The target is a GntR family transcriptional regulator from Erysipelothrix.

Target sequence: MNTEQNTYQILRQMILNGDLKRDQYHSEVTLSQQLNISRTPVRYALKQLEQDCLITYHRNKGIRIRQATPSEVKDATQMLLLFVSNAIEPLLLGKGTVNFSLLNQLCTLGYQYRDANDIVAYAETIHEIYITLMEPLNNQTILNVSRRVSLQTMTSAVYINPTYRNTIHPKPQTTIQQLAEFIAALKTKDTKRARKLFDAYQAYAFAQIEETGSLI

Starting binder: MDELFEEAIELYSEVSQYYWERMVDSSDDDGDEEELRKVLEEYREFLKAFRKFFEENGWGEEAKKYIRF

Computed backbone of the complex, before any changes:
């Protein structure tokens, strides 16, 4: 991984972890000094981060961290679950397949990140489960848009608040359990149960989003 | 952190799990769509009541750091 890719990944993780304050501007110079990295790879990485909608450039002031609104999280989740719903319909009819080996690995990681109270890694894992469930669509445009949209929702205050990352409770207990039960039902071809679990998951998720403004 | 606030956050998680289980049970292949609708309405009322509880106690913004309202 070259210096520019490394700088991008470092800054991306700092943004998602809340290591950069959202209520202020950050300059290339300040970031360069903070990271002990020259300004050129920092500038390149910031342009990549702006393309991903994680920051905004403000002429003569620097960059600011972009924060997803609750409405944006709601709209994005609605889109992601619509794609998942469409992609899994053959599986719910007892037809087709999905990468169950990867799904099982992601479920294991999801439980681990939940138990470690690593909210960012947990949310990334949940979104990767969605992406993996979408793969049977064979539609790279859907996958690419879904990855970008998932990344943008992770700038929500829920994910990037340092207090969340440093607290042991409350743990997000229901999402990974719900998805793991659904995936297990798909794997064993218990299609009636899988349909029950997915319908309950959608109803639960949309109620949460509509009443609370977010879903983890 | 106030012990009452932390107990309320834990209770929120437990009641949310209870409603999840009821939604799954109400998605029975017997086709009882009315029961699922009823459970979902109760869950929405729970979410509204819990949000109001946190807001009335001045914990609305703090609660968002720990649970998904």
């Amino acid at each position: 991984m070259n210096t520019e890719q490394n700088t991008y990944q470092i800054l991306r993780q700092m943004i998602l972890n809340g290591d950069l304050k959202r209520d202020q501007y950050h300059s290339e110079v300040t970031l360069s000094q903070q990271l002990n990295i020259s300004r050129t790879p920092v500038r390149y990485a910031l342009k990549q981060l702006e393309q991903d909608c994680l920051i905004t450039y403000h002429r003569n002031k620097g960059i600011r961290i972009r924060q997803a609104t609750p409405s944006e999280v709601k709209d994005a989740t609605q889109m992601l679950l619509l794609f998942v719903s469409n992609a899994i319909e053959p599986l719910l009819l007892g037809k087709g397949t999905v990468n169950f080996s990867l799904l099982n690995q992601l479920c294991t990681l999801g439980y681990q990140y939940r138990d470690a109270n690593d909210i960012v890694a947990y949310a990334e894992t949940i979104h990767e489960i969605y992406i993996t469930l979408m793969e049977p669509l064979n539609n790279q445009t859907i996958l690419n848009v879904s990855r970008r949209v998932s990344l943008q929702t992770m700038t929500s205050a829920v994910y990037i608040n340092p207090t969340y990352r440093n607290t042991i409770h409350p743990k997000p207990q229901t999402t990974i359990q719900q998805l793991a039960e659904f995936i297990a039902a798909l794997k064993t071809k218990d299609t009636k149960r899988a349909r029950k679990l997915f319908d309950a998951y959608q109803a639960y998720a949309f109620a949460q989003i509509e009443e609370t403004g977010s879903l983890i | 952190m106030d012990e009452l606030f932390e107990e309320a956050i834990e209770l929120y998680s437990e009641v949310s799990q209870y409603y999840w289980e009821r939604m799954v049970d109400s998605s029975d292949d017997d086709g009882d769509e009315e029961e699922l609708r009823k459970v979902l309405e109760e869950y929405r009322e729970f979410l509204k009541a819990f949000r109001k509880f946190f807001e009335e106690n001045g914990w609305g913004e703090e609660a968002k750091k720990y649970i998904r309202f």

Every structure and binding change described here is computed, and none is measured.

## Mutant 1

Our calculations indicate that changing the binder's tryptophan 20 to tyrosine disfavors complex formation. From helix 1, Trp20 rests against the target's Gln178, Ala200, Tyr201 and Tyr204. The mutant cannot be placed reliably, so the smaller ring may cover too little of this patch in the starting arrangement.

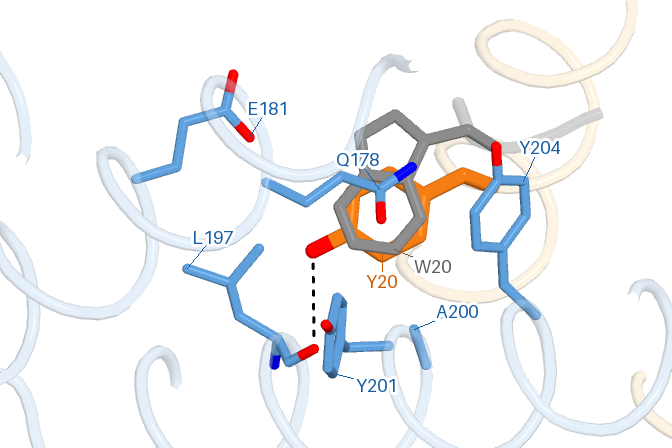
Tryptophan 20 to tyrosine near Gln178, Ala200, Tyr201 and Tyr204, with the old side chain gray, the new one orange and target residues blue. Only one of the repeated predictions is pictured each time, with dashes for its possible hydrogen bonds; the text goes by what most predictions agree on, which may be fewer bonds.

## Mutant 2

It would seem that isoleucine 9 to valine, glutamate 10 to isoleucine and arginine 44 to glutamate leave predicted affinity lower, with no dependable placement. Ile9 has no stable partner, and Glu10 touches the target's His169. Arg44, in helix 2, forms salt bridges with the target's Glu210 and Glu211, making charge reversal the likeliest cause.

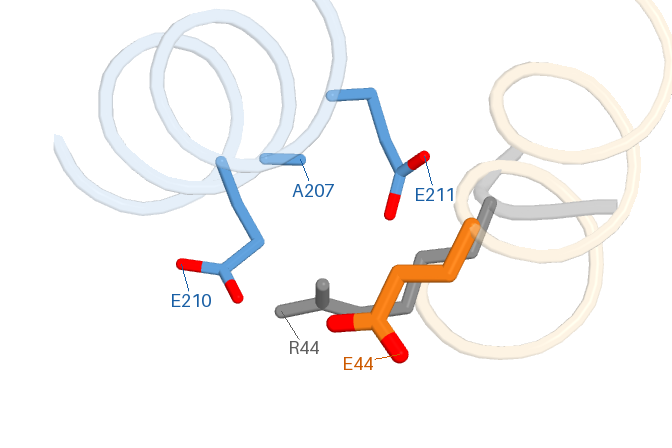
Arginine 44 to glutamate beside the target's Ala207, Glu210 and Glu211.

## Mutant 3

The alanine 63 to proline mutant is predicted to keep the strength of the current lead, still the starting design. Neither residue at this helix 3 position holds a target contact. The binder shifts, gaining contacts with the target's Tyr164, Ile168 and Leu197 while Glu10 and Trp20 each lose one, apparently an even trade.

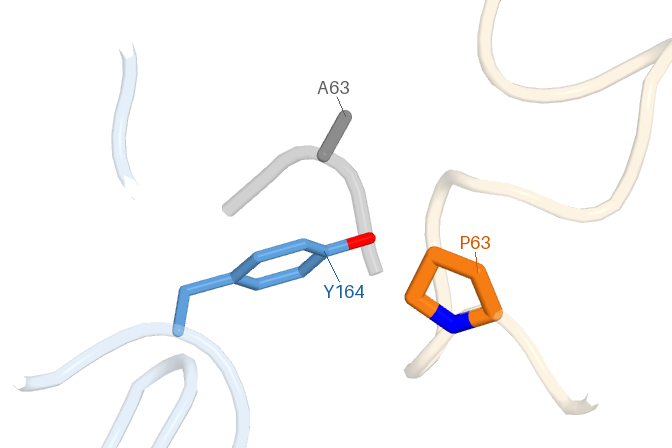
Alanine 63 to proline near the target's Tyr164.

## Mutant 4

With glutamate 10 to aspartate, serine 13 to threonine, aspartate 29 to glutamine and phenylalanine 69 to tyrosine, the modelled interaction is undisturbed. Thr13 settles against the target's Lys171 and Tyr69 against its Ile216, while contact with its His169 and a faint one with its Lys192 disappear. These small changes may offset one another.

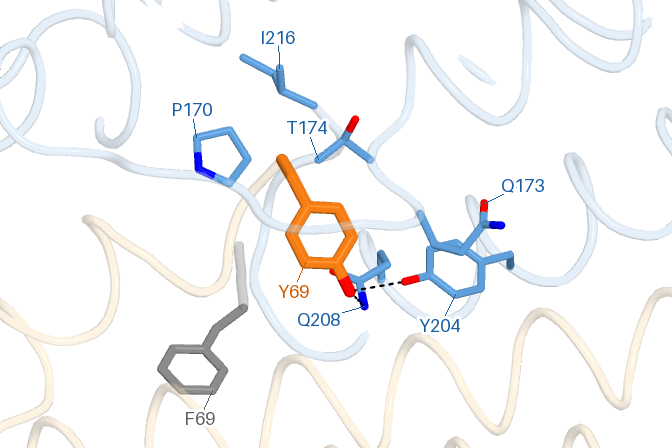
Phenylalanine 69 to tyrosine near the target's Tyr204, Gln208 and Ile216.

## Mutant 5

When glutamine 17 to methionine, lysine 64 to leucine and lysine 65 to phenylalanine are introduced, predicted binding improves, and this becomes the current lead. The binder shifts. Phe65 meets the target's Pro70 and Val73, whereas Lys65 lay against its Asn161 and Thr163. Met17 firms up a marginal contact with the target's Gln173, and Leu64 only grazes the surface. Giving helix 3 a hydrophobic face plausibly helps, though no mutation is tested alone.

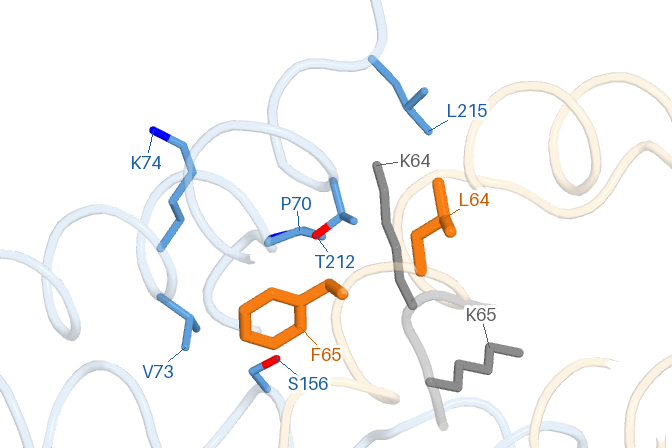
Lysine 64 to leucine and lysine 65 to phenylalanine near the target's Pro70, Val73, Thr212 and Leu215.

## Mutant 6

Phenylalanine 5 to tyrosine, aspartate 28 to proline and leucine 47 to aspartate are expected to leave the binder far less able to bind, and its position becomes uncertain. Phe5 contacts the target's Tyr164 and Thr167, and Asp28 pairs with its Lys196. Leu47, in helix 2, nestles among the target's Ala207, Gln208, Glu211 and Thr212. Burying an acid beside Glu211 is probably costly, as is losing the Asp28 salt bridge.

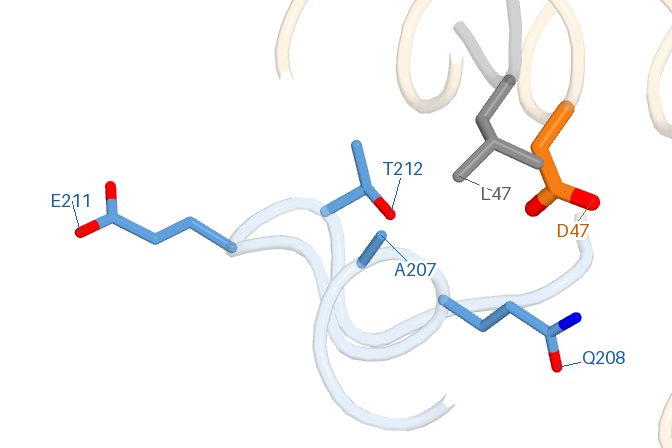
Leucine 47 to aspartate among the target's Ala207, Gln208, Glu211 and Thr212.

## Mutant 7

Our calculations indicate that methionine 1 to glutamine, tyrosine 12 to asparagine, methionine 23 to valine and glutamate 62 to leucine disfavor the complex, yielding no trustworthy arrangement. Met1 has no lasting contact, but Tyr12 hydrogen-bonds to the target's Gln208, Met23 covers its Ala200 and Tyr204, and Glu62 touches its Tyr164. The shorter side chains at 12 and 23 may fail to reach their partners.

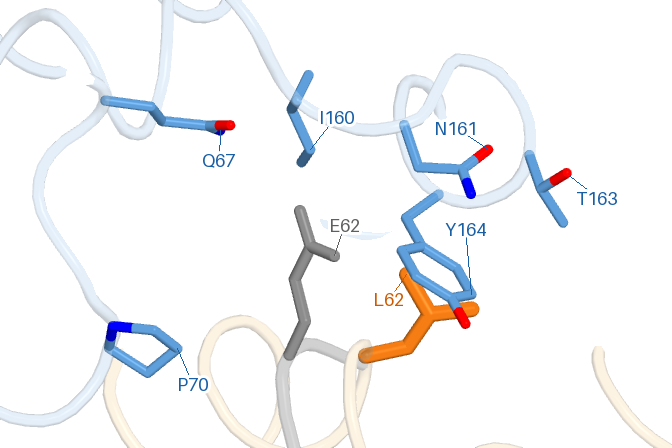
Glutamate 62 to leucine near the target's Ile160, Asn161 and Tyr164.

## Mutant 8

It would seem that methionine 23 to tyrosine, leucine 47 to lysine and arginine 51 to asparagine leave predicted affinity much lower, with no clear binding position. Arg51 only brushes the target. More likely, lysine's charge is ill suited to Leu47's snug site despite the target's nearby Glu211, or Tyr23 crowds its Ala200 and Tyr204.

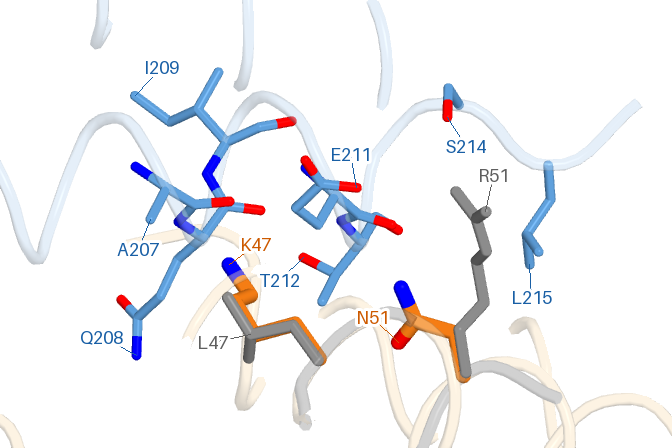
Leucine 47 to lysine and arginine 51 to asparagine near the target's Ala207, Glu211, Thr212 and Leu215.

## Mutant 9

The mutant combining glutamate 14 to leucine, leucine 47 to phenylalanine and glutamate 62 to alanine loses predicted strength against the current lead and cannot be placed reliably. Glu14 has no regular partner, while Ala62 shortens a side chain touching the target's Tyr164. Phe47 stays hydrophobic but may be too bulky against the target's Ala207.

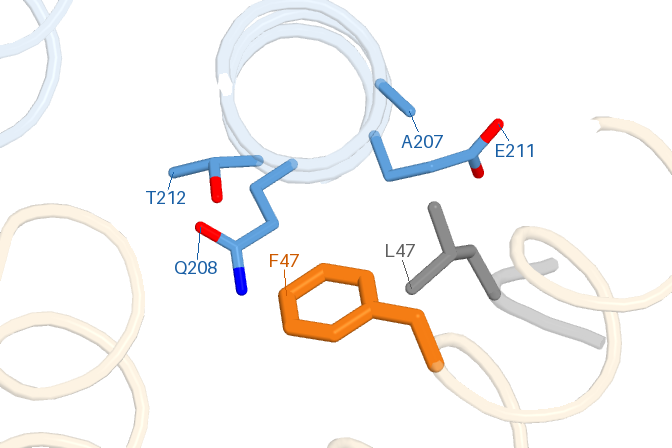
Leucine 47 to phenylalanine among the target's Ala207, Gln208, Glu211 and Thr212.

## Mutant 10

Due to tryptophan 20 to tyrosine, now made in the mutant 5 background, the modelled interaction is reinforced, and the mutation is kept. The new ring retains the target's Gln178, Ala200 and Tyr204 and exchanges its Leu197 for Tyr201. The binder's Ser13 also gains the target's Pro172. This same mutation hurt the starting design, so the shifted arrangement probably accommodates tyrosine better.

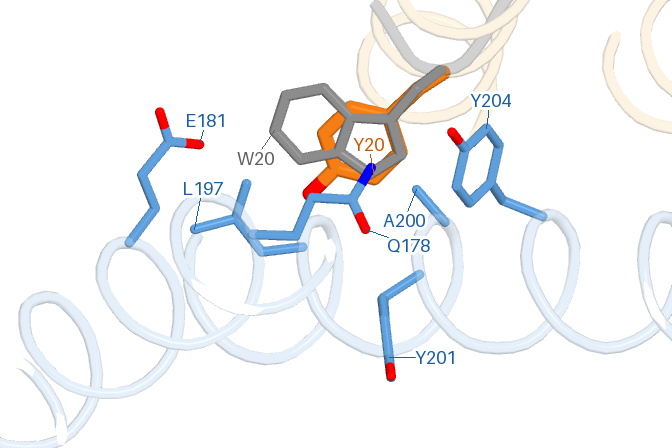
Tryptophan 20 to tyrosine near the target's Gln178, Leu197, Ala200, Tyr201 and Tyr204.

## Mutant 11

When phenylalanine 69 to leucine is introduced, predicted binding is essentially unchanged. The terminal Phe69 contacts the target's Ile119, Tyr122 and Ala123, with a backbone hydrogen bond to Tyr122. Leucine keeps only Ile119. The contacts do not explain why this costs so little.

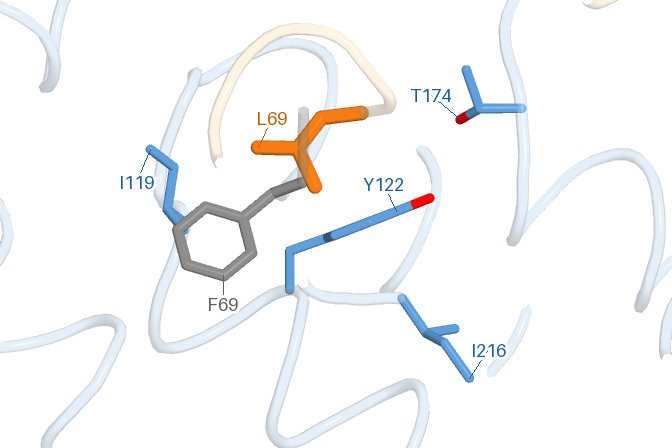
Phenylalanine 69 to leucine near the target's Ile119 and Tyr122.

## Mutant 12

Glutamate 10 to alanine is expected to leave the binder just as able to bind. Glu10 merely skims the target's Pro170, and alanine has no stable contact, suggesting that this helix 1 position contributes little.

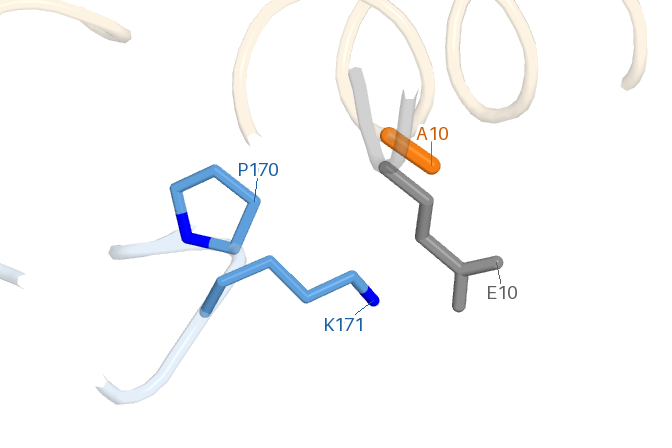
Glutamate 10 to alanine near the target's Pro170 and Lys171.

## Mutant 13

Our calculations indicate that serine 16 to methionine, valine 24 to lysine and arginine 44 to methionine strongly disfavor the complex, leaving its geometry unresolved. Met16 adds bulk against the target's Tyr204, and Lys24 brings charge to its hydrophobic Leu197 and Ala200. Met44 cannot form Arg44's salt bridges with the target's Glu210 and Glu211. Any of these could be responsible.

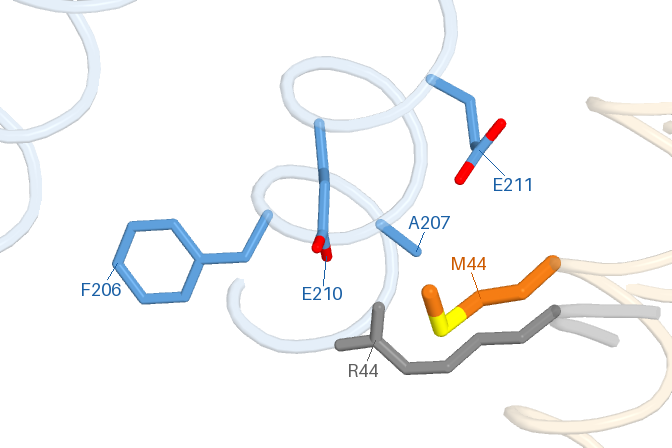
Arginine 44 to methionine beside the target's Ala207, Glu210 and Glu211.

## Mutant 14

It would seem that serine 16 to alanine, tyrosine 43 to phenylalanine and arginine 68 to leucine leave predicted affinity higher, and all three are carried forward. Ala16 stays against the target's Tyr204. Phe43 keeps its contacts with the target's Tyr204, Ala207 and Gln208 but gives up a hydrogen bond to the last. Leu68 reaches the target's Val73 and Ile209, where Arg68 touched Ile216, and the binder's Trp59 gains a hydrogen bond to the target's Tyr164. Better hydrophobic fit may underlie the gain.

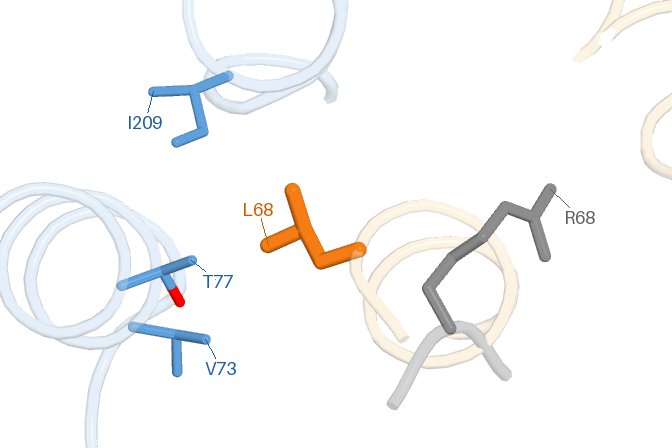
Arginine 68 to leucine near the target's Val73, Thr77 and Ile209.

## Mutant 15

The mutant combining glutamate 10 to tyrosine, tyrosine 20 to phenylalanine, glutamate 55 to arginine and leucine 64 to isoleucine keeps the current lead's predicted strength. Phe20 retains Tyr20's partners, suggesting that the hydroxyl is dispensable, and position 10 stays peripheral. Arg55 trades contact with the target's Leu215 for a hydrogen bond to its Ser214 backbone, while Ile64 keeps the target's Pro70 but loses its Val73.

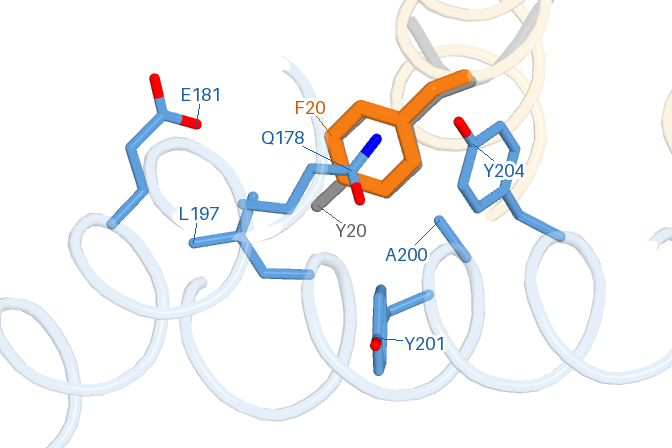
Tyrosine 20 to phenylalanine near the target's Gln178, Ala200, Tyr201 and Tyr204.

## Mutant 16

Due to glutamate 10 to serine, glutamate 55 to asparagine, glutamate 61 to lysine and phenylalanine 69 to tyrosine, the modelled interaction is reinforced, giving a new lead. Asn55 adds hydrogen bonds to the target's backbone at Ser214 and Ile216. Tyr69 keeps the ring's contacts with the target's Tyr122, Ala123, Ile126 and His127 and adds a hydrogen bond to His127, absent in mutant 4, where it sat elsewhere. Ser10 has no steady partner, and Lys61 lies near the target's like-charged Arg22. The new hydrogen bonds probably outweigh that repulsion.

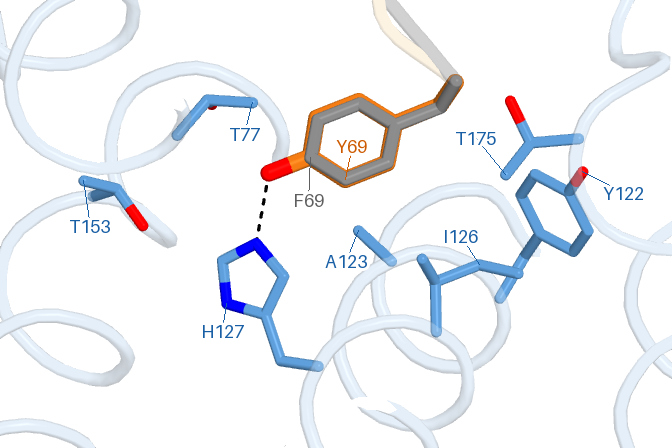
Phenylalanine 69 to tyrosine among the target's Tyr122, Ile126, His127 and Thr175.

## Mutant 17

When methionine 1 to serine, methionine 23 to isoleucine and lysine 48 to arginine are introduced, predicted binding improves, and all three are kept. Position 1 remains marginal, and Ile23 holds the target's Ala200 and Tyr204 while releasing its Ala203. Arg48 forms a salt bridge with the target's Glu211, which Lys48 only touched. That bridge is a plausible, though unisolated, source of the gain.

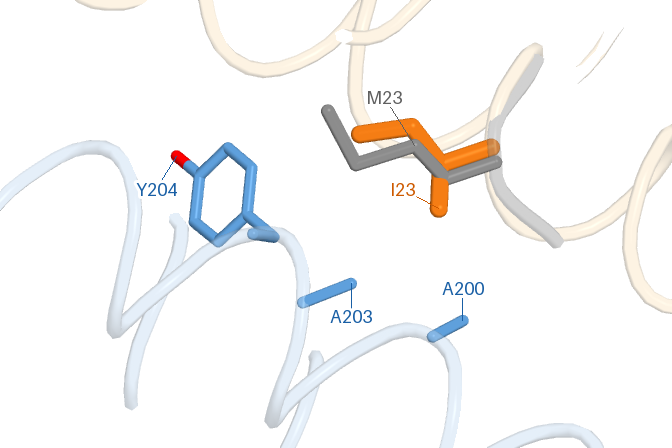
Methionine 23 to isoleucine near the target's Ala200, Ala203 and Tyr204.

## What the predictions favor

Mutant 17 is the best design overall, with a confidently modelled interface and far better predicted binding than the start.

Final binder: SDELFEEAISLYSEVAMYYYERIVDSSDDDGDEEELRKVLEEFREFLRAFRKFFNENGWGKEALFYILY

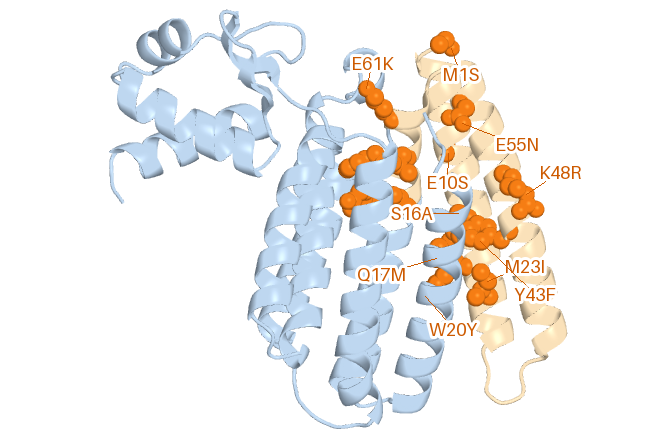
The final complex, with the target pale blue, the binder pale orange and side chains that differ from the start as orange spheres.

The predictions favor hydrophobic coverage of the target helix bearing Ala200, Tyr204 and Ala207. On the binder, this means a small residue at 16, aromatic rings at 20 and 43, medium nonpolar side chains at 23 and 24, and leucine at 47. Positive charge at binder positions 44, 48 and 51 complements the target's Glu210 and Glu211, while acids at 28 and 29 meet its Lys196 and Lys192.

At the binder's C-terminal end, nonpolar residues at 64, 65 and 68 suit the target's Pro70, Val73, Ile119 and Ile209. The binder's Tyr12, Asn55, Trp59 and Tyr69 supply hydrogen bonds, and its position 10 tolerates varied side chains.

The changes to avoid appear to be charge or extra bulk at binder position 47, loss of Arg44, bulk at 16 or 23, and charge at 24, although each is inferred from combined mutations. Position 20 shows that a mutation rejected in one arrangement can be favored once the binder shifts.